Engineer: The target is an NlpC/P60 domain-containing protein from Bacteria candidate phyla: MSTPRRCSGNACTQIFGLVLLSVGCWVGPVAAEPHGPDDRTRSADVERRRSRTVSLVQRFIGVPYLWGGESAEGFDCSGLVKYVYALAGIAMPHNVAQQYKYGVPVSRDELKPGDLVFFDELRHNGIYVGDGRFVHAGRSGGSVGVARLEDSWFKIRWFGARRLTAEGLSGAGADSRR

The starting design is a 63-residue minibinder: PSAAEREFARRNGGTADLQELLRQGWPPRDAYIELRARATTPTTSEAYFLAYMAYREDQRRAQ

This is the structural model for those sequences.
């Protein structure tokens, strides 16, 4: 199929973003039923990265809480999320509300390990590790630790959850806003 | 929120910014998420939180 030959000037940077949508699916109609091989490969890669965050985040249990911290010497809640996901190859900002714009929404009863969980009107978050448990840098606990979704403070202050997907990583907060 | 907290939200632009997005037709929760993501200082972030909590309280009282 024809390659986009209209790239010019600074188009290398621009075309990567623009051409991705039109190259594989534009002229030769893609069979609508099955997902293409590229979709399955990207989904499997993102799922592996999410799964890795579960083992990675547990390594930091016991690291002190530090307001504004985003290193192994000390974390706050969104700093821990940022750091752990960066180790898995996914860049995220050091800001809870901005992190909430990544990925797709997930209901509380459909959580999978690696999902981000958010509380207290976007003033706190952590990484879900399964069995109703998540890891977070909690100020009251003084360090990175494990908490349960059913503990009263977190249950009452549930805000939502996000799952990073191949589609959701394309800047959901900035890109897909109408 | 207390009267002092409402005044904080108002003086620091939280109330006005929230009302503007609501006027544009944003659902209230989406407006709040957007404002919190735009906030560049702790003061602005707190003003958005307090404005949103005040809005929700006012909506409950209007029911």

Where do they meet?

Analyst: All structures here are computed, and each effect reflects a prediction model's assessment of the interface, not a measurement. On binder helix 3, I33 rests against target Y100, L122 and F159, with R29, Y32, E34, R36 and A37 making contacts around it. Binder helix 4 brings F49, M53 and R56 to target E121, and F49 also meets target R123.

Engineer: With that design as the baseline, what do R36S and M53H do?

Analyst: Predicted affinity decreases sharply. Binder R36 hydrogen-bonds to the backbone of target E121 and L122, while M53 lies against E121. The variant has no reliable placement. Serine may be too short and histidine a poor substitute for flexible methionine, but their effects can't be separated.

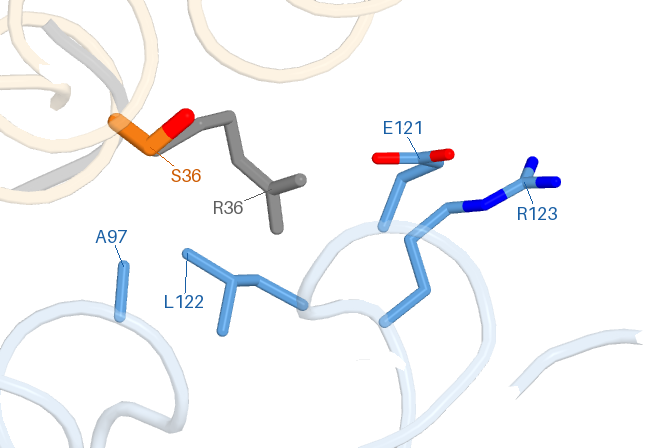
R36S is overlaid on the baseline pose, with the old side chain gray, the new one orange, and target A97, E121, L122 and R123 blue. Only one of the repeated predictions is pictured each time, with dashes for its possible hydrogen bonds; the discussion ignores those that don't recur across predictions.

Engineer: What about E5I with R36M?

Analyst: It scores about level with the baseline, which stays. Binder position 5, on helix 1, has no lasting target contact either way. M36 gives up arginine's hydrogen bonds and only grazes the target around A97 and L122, suggesting that those bonds are dispensable.

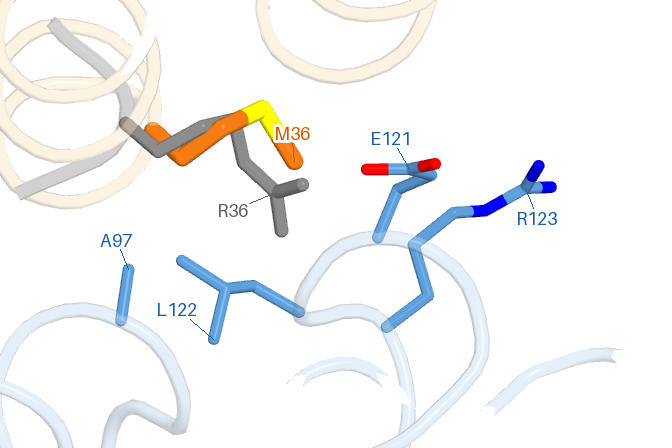
R36M is shown beside target A97, E121, L122 and R123.

Engineer: And E34I with E46D?

Analyst: That variant is far less likely to bind, by the model. Isoleucine cannot keep binder E34's salt bridge to target K101, whereas E46, on helix 4, only brushes target R123. The lost charge pair is a plausible cause, though neither change is isolated and no dependable pose emerges.

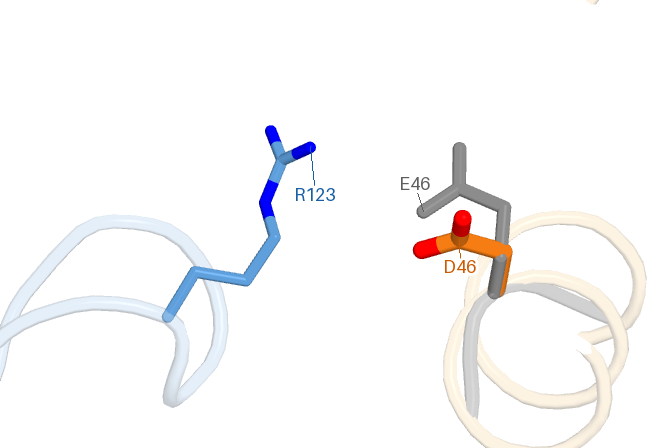
E46D is laid onto the baseline pose near target R123.

Engineer: How do R29S and A37E fare?

Analyst: They score far below the baseline, with no settled pose. Binder R29 hydrogen-bonds to target Y100 and the backbone of F159, and lies along F159 as well. Binder A37 nestles against target A97, Q98 and K101. Serine probably lacks the reach for the first role, and glutamate may be too large for the second.

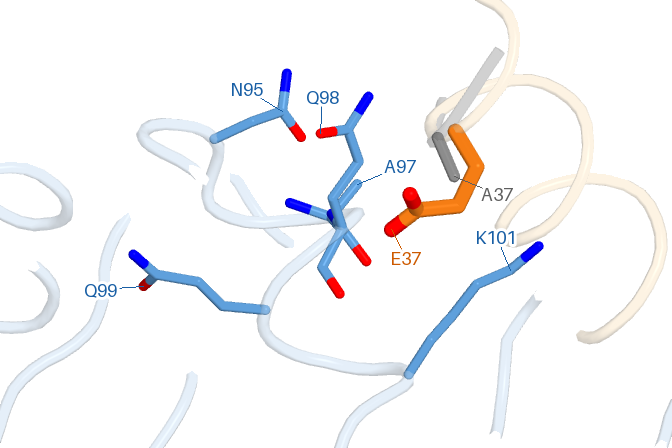
A37E is superimposed on the baseline pose among target N95, A97, Q98, Q99 and K101.

Engineer: What happens with Y32I and R36L?

Analyst: There is a large decrease in predicted affinity. Both original side chains hydrogen-bond to the backbone of target E121, which neither replacement can do, and the model cannot place the variant with confidence. Since methionine is tolerated at 36, losing tyrosine may matter more, although branched leucine could also fit badly.

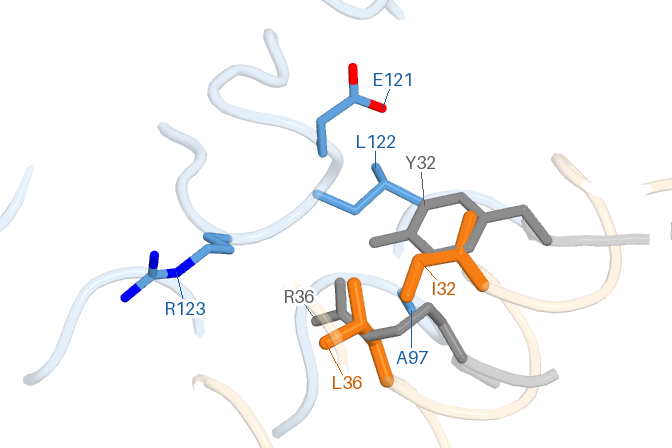
R36L and Y32I appear with target A97, E121, L122 and R123.

Engineer: And the trial with R29I and A37T?

Analyst: By the model, binding is much less likely. Isoleucine cannot supply R29's hydrogen bonds to target Y100 and F159. Threonine adds a branch where the binder's backbone is close enough to hydrogen-bond to target Q98. Either could explain why the pose becomes uncertain.

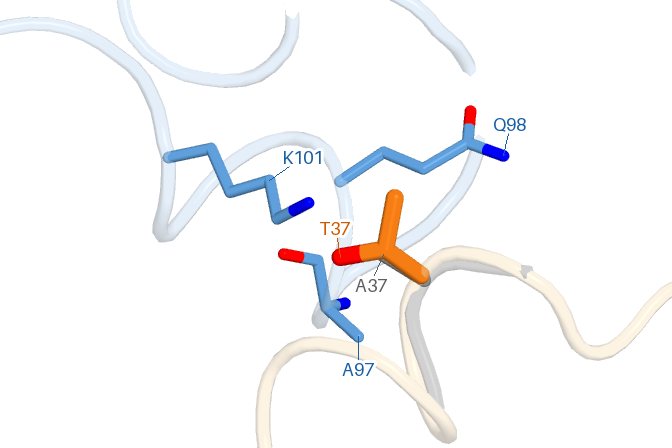
A37T is set on the baseline pose beside target A97, Q98 and K101.

Engineer: What comes of N12H, P27S and T43R together?

Analyst: Predicted affinity increases, and all three enter the baseline. They sit in binder helix 1, a loop and helix 4, respectively, and none holds a steady target contact before or after. Binder R36 even loses its hydrogen bond to the backbone of target E121. The contacts don't explain this gain.

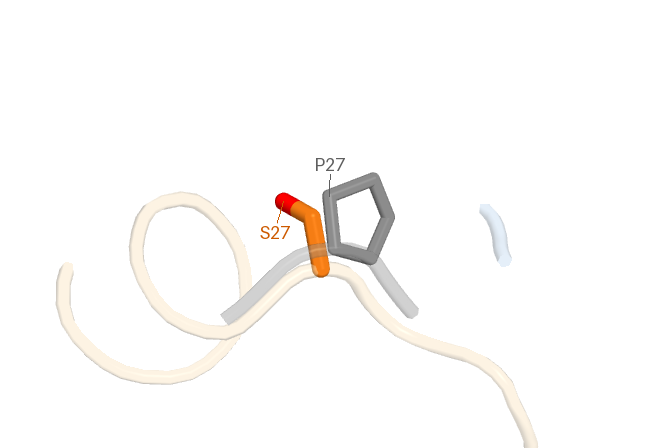
P27S is shown with no target residue close enough to draw.

Engineer: From there, what do R36M and E46R do?

Analyst: Predicted affinity is essentially unchanged, so neither is kept. In this baseline, binder R36 hydrogen-bonds to the backbone of target L122, and E46 forms a salt bridge with target R123. M36 makes only glancing contacts and R46 none that persist, so neither original interaction appears essential.

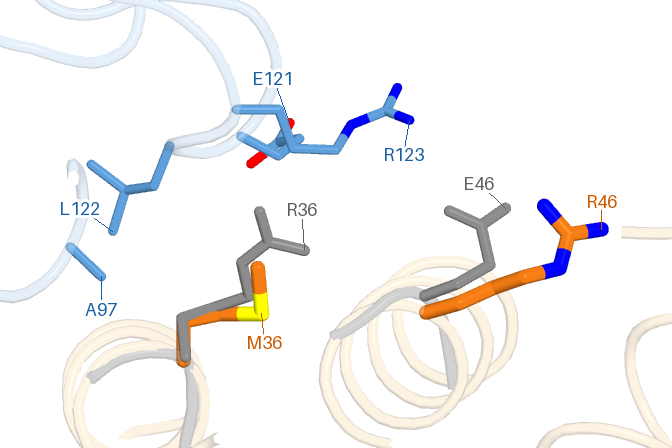
R36M and E46R are drawn with target A97, E121, L122 and R123.

Engineer: How about G25Q with A37E?

Analyst: The pair scores far below the baseline. G25, in a binder loop, only skims target R178, while A37 sits against target A97 and Q98. As before with glutamate at 37, no trustworthy pose results. That fits crowding, though losing glycine's flexibility could contribute.

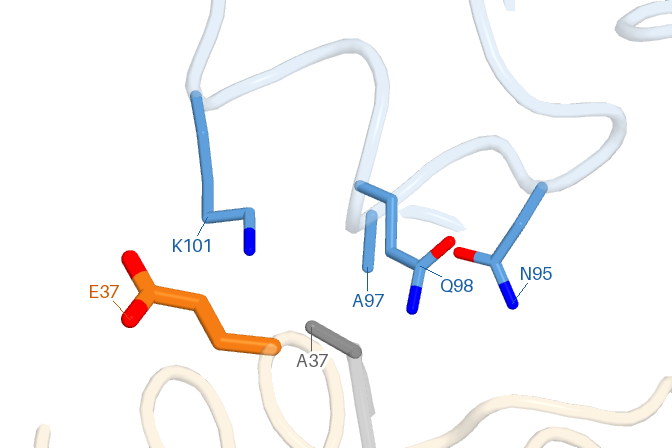
A37E is seen among target N95, A97, Q98 and K101.

Engineer: And I33V with R36M?

Analyst: This design scores above the baseline and replaces it. Binder V33 keeps isoleucine's contacts with target Y100, L122 and F159 using a smaller hydrophobic side chain. M36 trades the hydrogen bond to target L122 for light contact with N95, A97 and E121 through R123. Earlier pairs containing R36M are neutral, which hints that valine fits better, but the gain may need both changes.

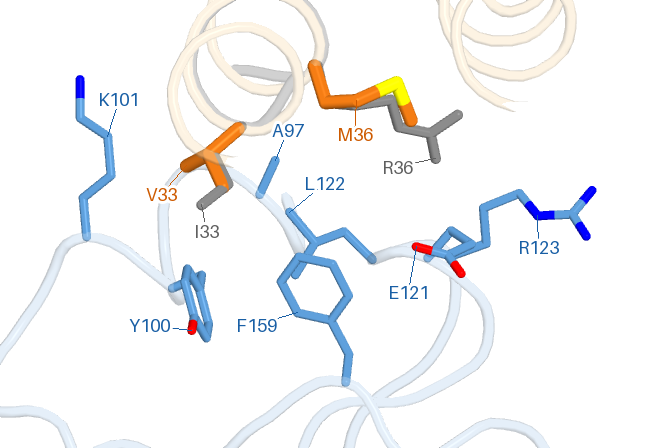
I33V and R36M are shown with target residues including A97, Y100, L122 and F159.

Engineer: What is the effect of R29Y and E34D?

Analyst: Predicted affinity decreases steeply, and the binder's position is unresolved. Tyrosine probably cannot reproduce arginine's hydrogen bonds to target Y100 and F159. Aspartate keeps the negative charge but is shorter, so it may fall short of target K101.

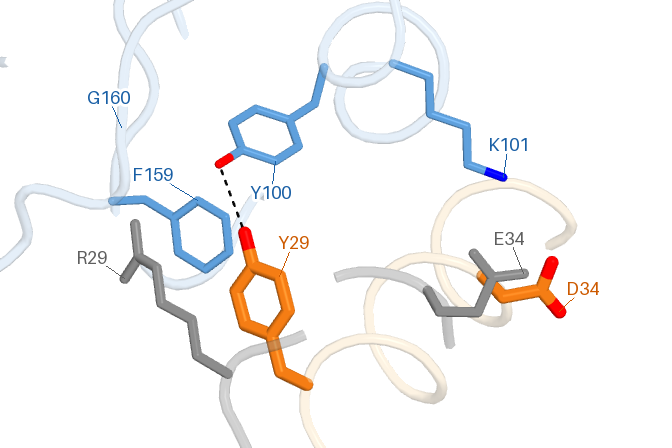
R29Y and E34D appear beside target Y100, K101, F159 and G160.

Engineer: What about Y32N and A37V?

Analyst: The model makes this design far less likely to bind and finds no convincing pose. Asparagine removes the ring that lies against target E121. Valine, like threonine, puts a branched side chain where alanine fits against target A97 and Q98. Lost packing and crowding are both possible causes.

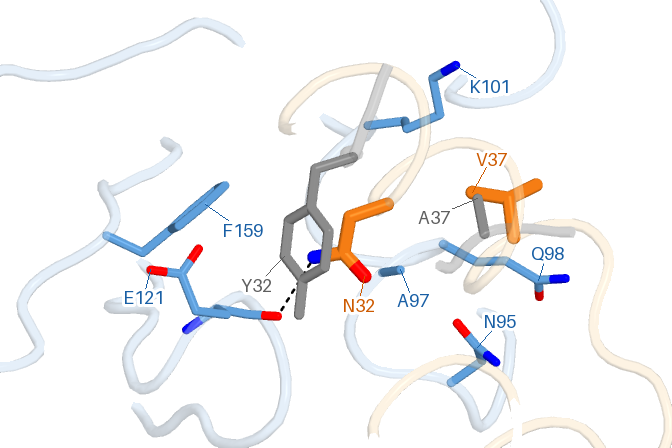
A37V and Y32N are drawn with target residues including A97, Q98, E121 and F159.

Engineer: And R29M with Y32F?

Analyst: They score far below the baseline. Both roughly preserve shape but remove the groups that hydrogen-bond to the target, from R29 to Y100 and F159, and from Y32 to E121. No reliable pose remains, suggesting that shape alone is insufficient at one or both positions.

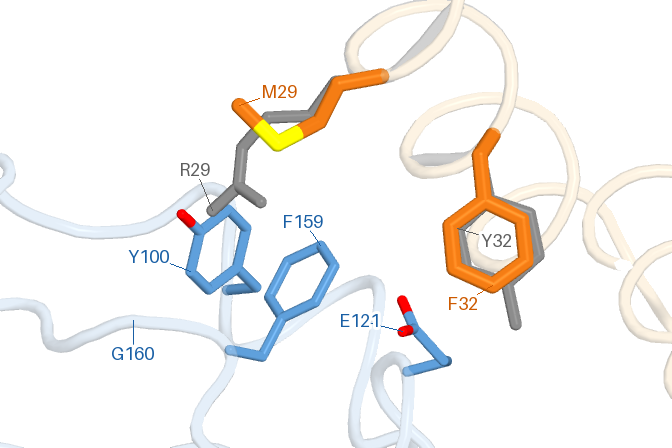
Y32F and R29M are overlaid on the baseline pose near target Y100, E121, F159 and G160.

Engineer: How does the trial with F49V and R56W turn out?

Analyst: Predicted affinity decreases greatly. Binder V49 still meets target R123 but loses E121, and W56 gives up arginine's salt bridge to E121 without finding a stable contact. Binder Y32 gains packing against target F159, and binder Y52 against E121, but these apparently don't compensate.

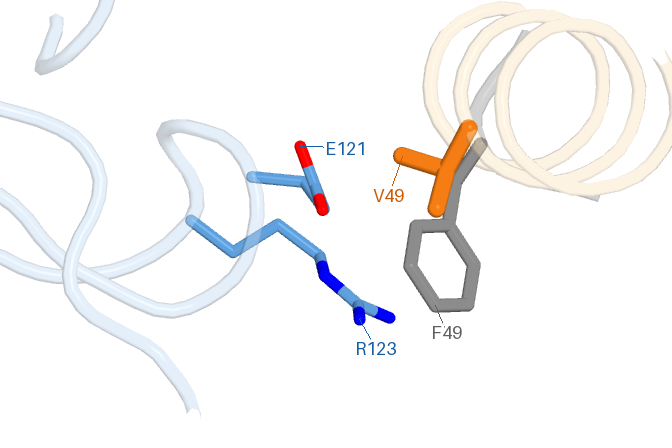
F49V is shown next to target E121 and R123.

Engineer: What do A37T, Y52K and R56N do?

Analyst: Binding becomes far less likely, by the model, with no clear placement. Threonine may again crowd target A97 and Q98, and neutral asparagine cannot keep the salt bridge to target E121. Binder Y52 has only a marginal contact with E121, and lysine's share of the loss is unknown.

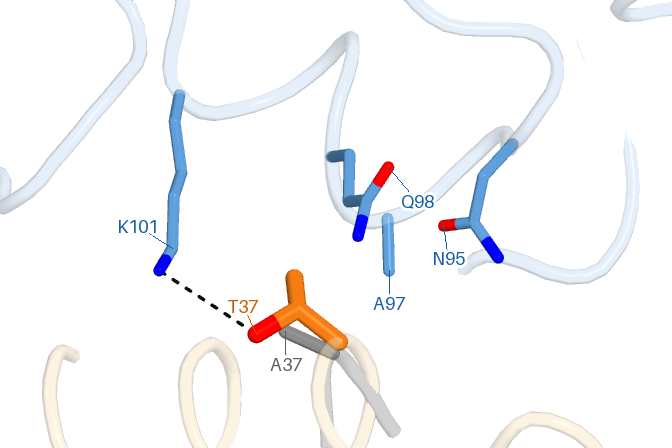
A37T appears with target N95, A97, Q98 and K101.

Engineer: And F49E with Y52K?

Analyst: That combination scores far below the baseline and has no secure pose. Binder F49 lays its ring against target E121 and R123. Glutamate removes that surface and may be repelled by E121, despite the nearby arginine. Y52K also appears in the previous trial, so it could be harmful itself.

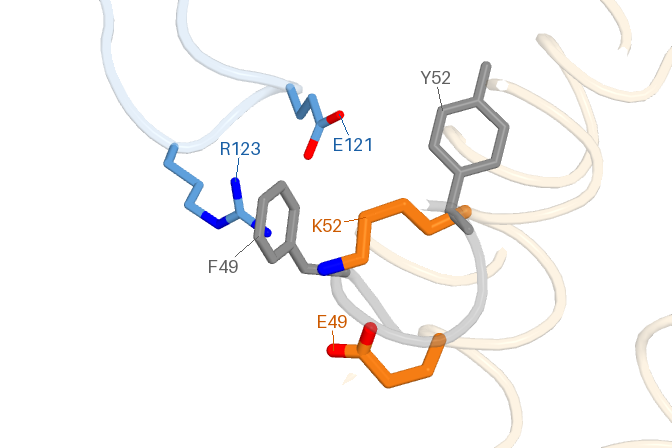
Y52K and F49E are seen beside target E121 and R123.

Engineer: What about P1M and R43D?

Analyst: The design is about as likely to bind, by the model, and the baseline stands. Neither the binder's first residue nor position 43 engages the target steadily, before or after, which may be why even a charge reversal is tolerated.

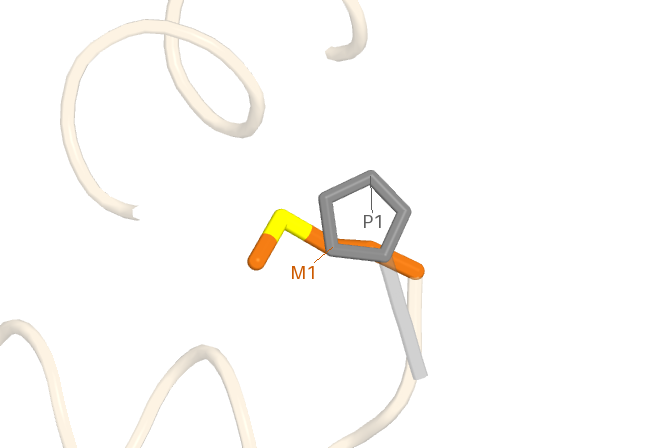
P1M is pictured with no target residue near enough to include.

Engineer: How do D30T and F49Y fare?

Analyst: Predicted affinity increases, and both are carried forward. On binder helix 3, D30 has no persistent contact, whereas T30 lies against target loop residues S176, R177 and R178 and hydrogen-bonds to R177's backbone. Binder S27 also gains a backbone-to-backbone hydrogen bond with R177. Y49 keeps the ring against target E121 and R123 and adds a hydrogen bond to R123. Both changes plausibly help, but neither is tested alone.

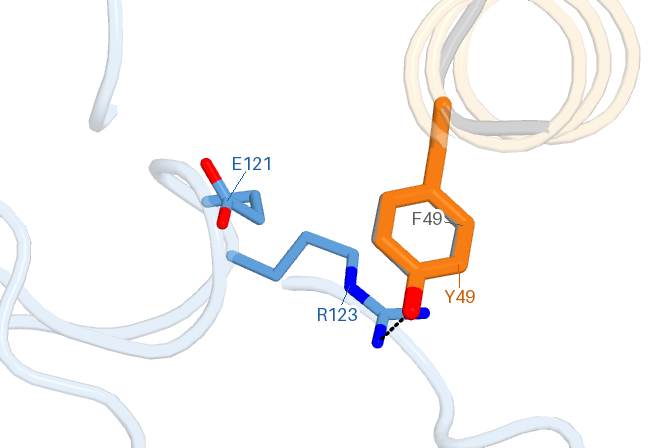
F49Y is shown near target E121 and R123, with the old binder laid onto the new pose.

Engineer: Which design is best overall?

Analyst: That one, which scores far above the start. It carries N12H, P27S, D30T, I33V, R36M, T43R and F49Y: PSAAEREFARRHGGTADLQELLRQGWSPRTAYVELMARATTPRTSEAYYLAYMAYREDQRRAQ

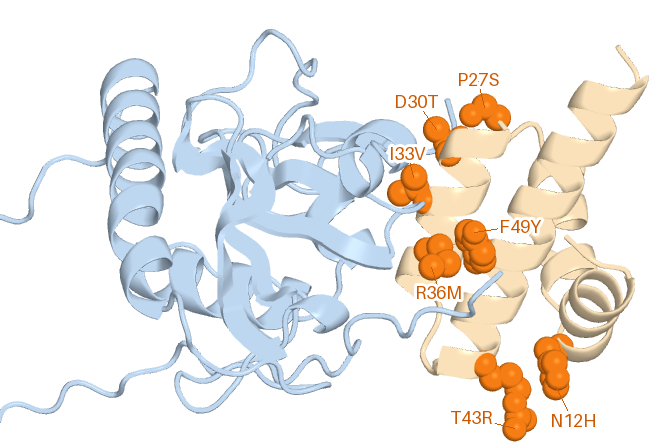
The whole final complex has the target pale blue, the binder pale orange, and side chains that differ from the start as orange spheres.

Engineer: So what does this target want from a binder?

Analyst: The changes come in groups, so individual preferences are inferences. On binder helix 3, the predictions favor a compact hydrophobic residue such as V33 against target Y100, L122 and F159. Around it, they favor R29 for hydrogen bonds to target Y100 and F159, Y32 for the backbone of target E121, E34 for a salt bridge to target K101, and small A37 beside target A97 and Q98. T30 extends the interface to the target loop around R177, and methionine suffices at 36.

On binder helix 4, they favor an aromatic residue at 49, with tyrosine able to hydrogen-bond to target R123, plus M53 and positively charged R56 against target E121. The predictions argue against enlarging 37, removing the ring at 49, or stripping the hydrogen-bonding and charged groups from 29, 32, 34 and 56.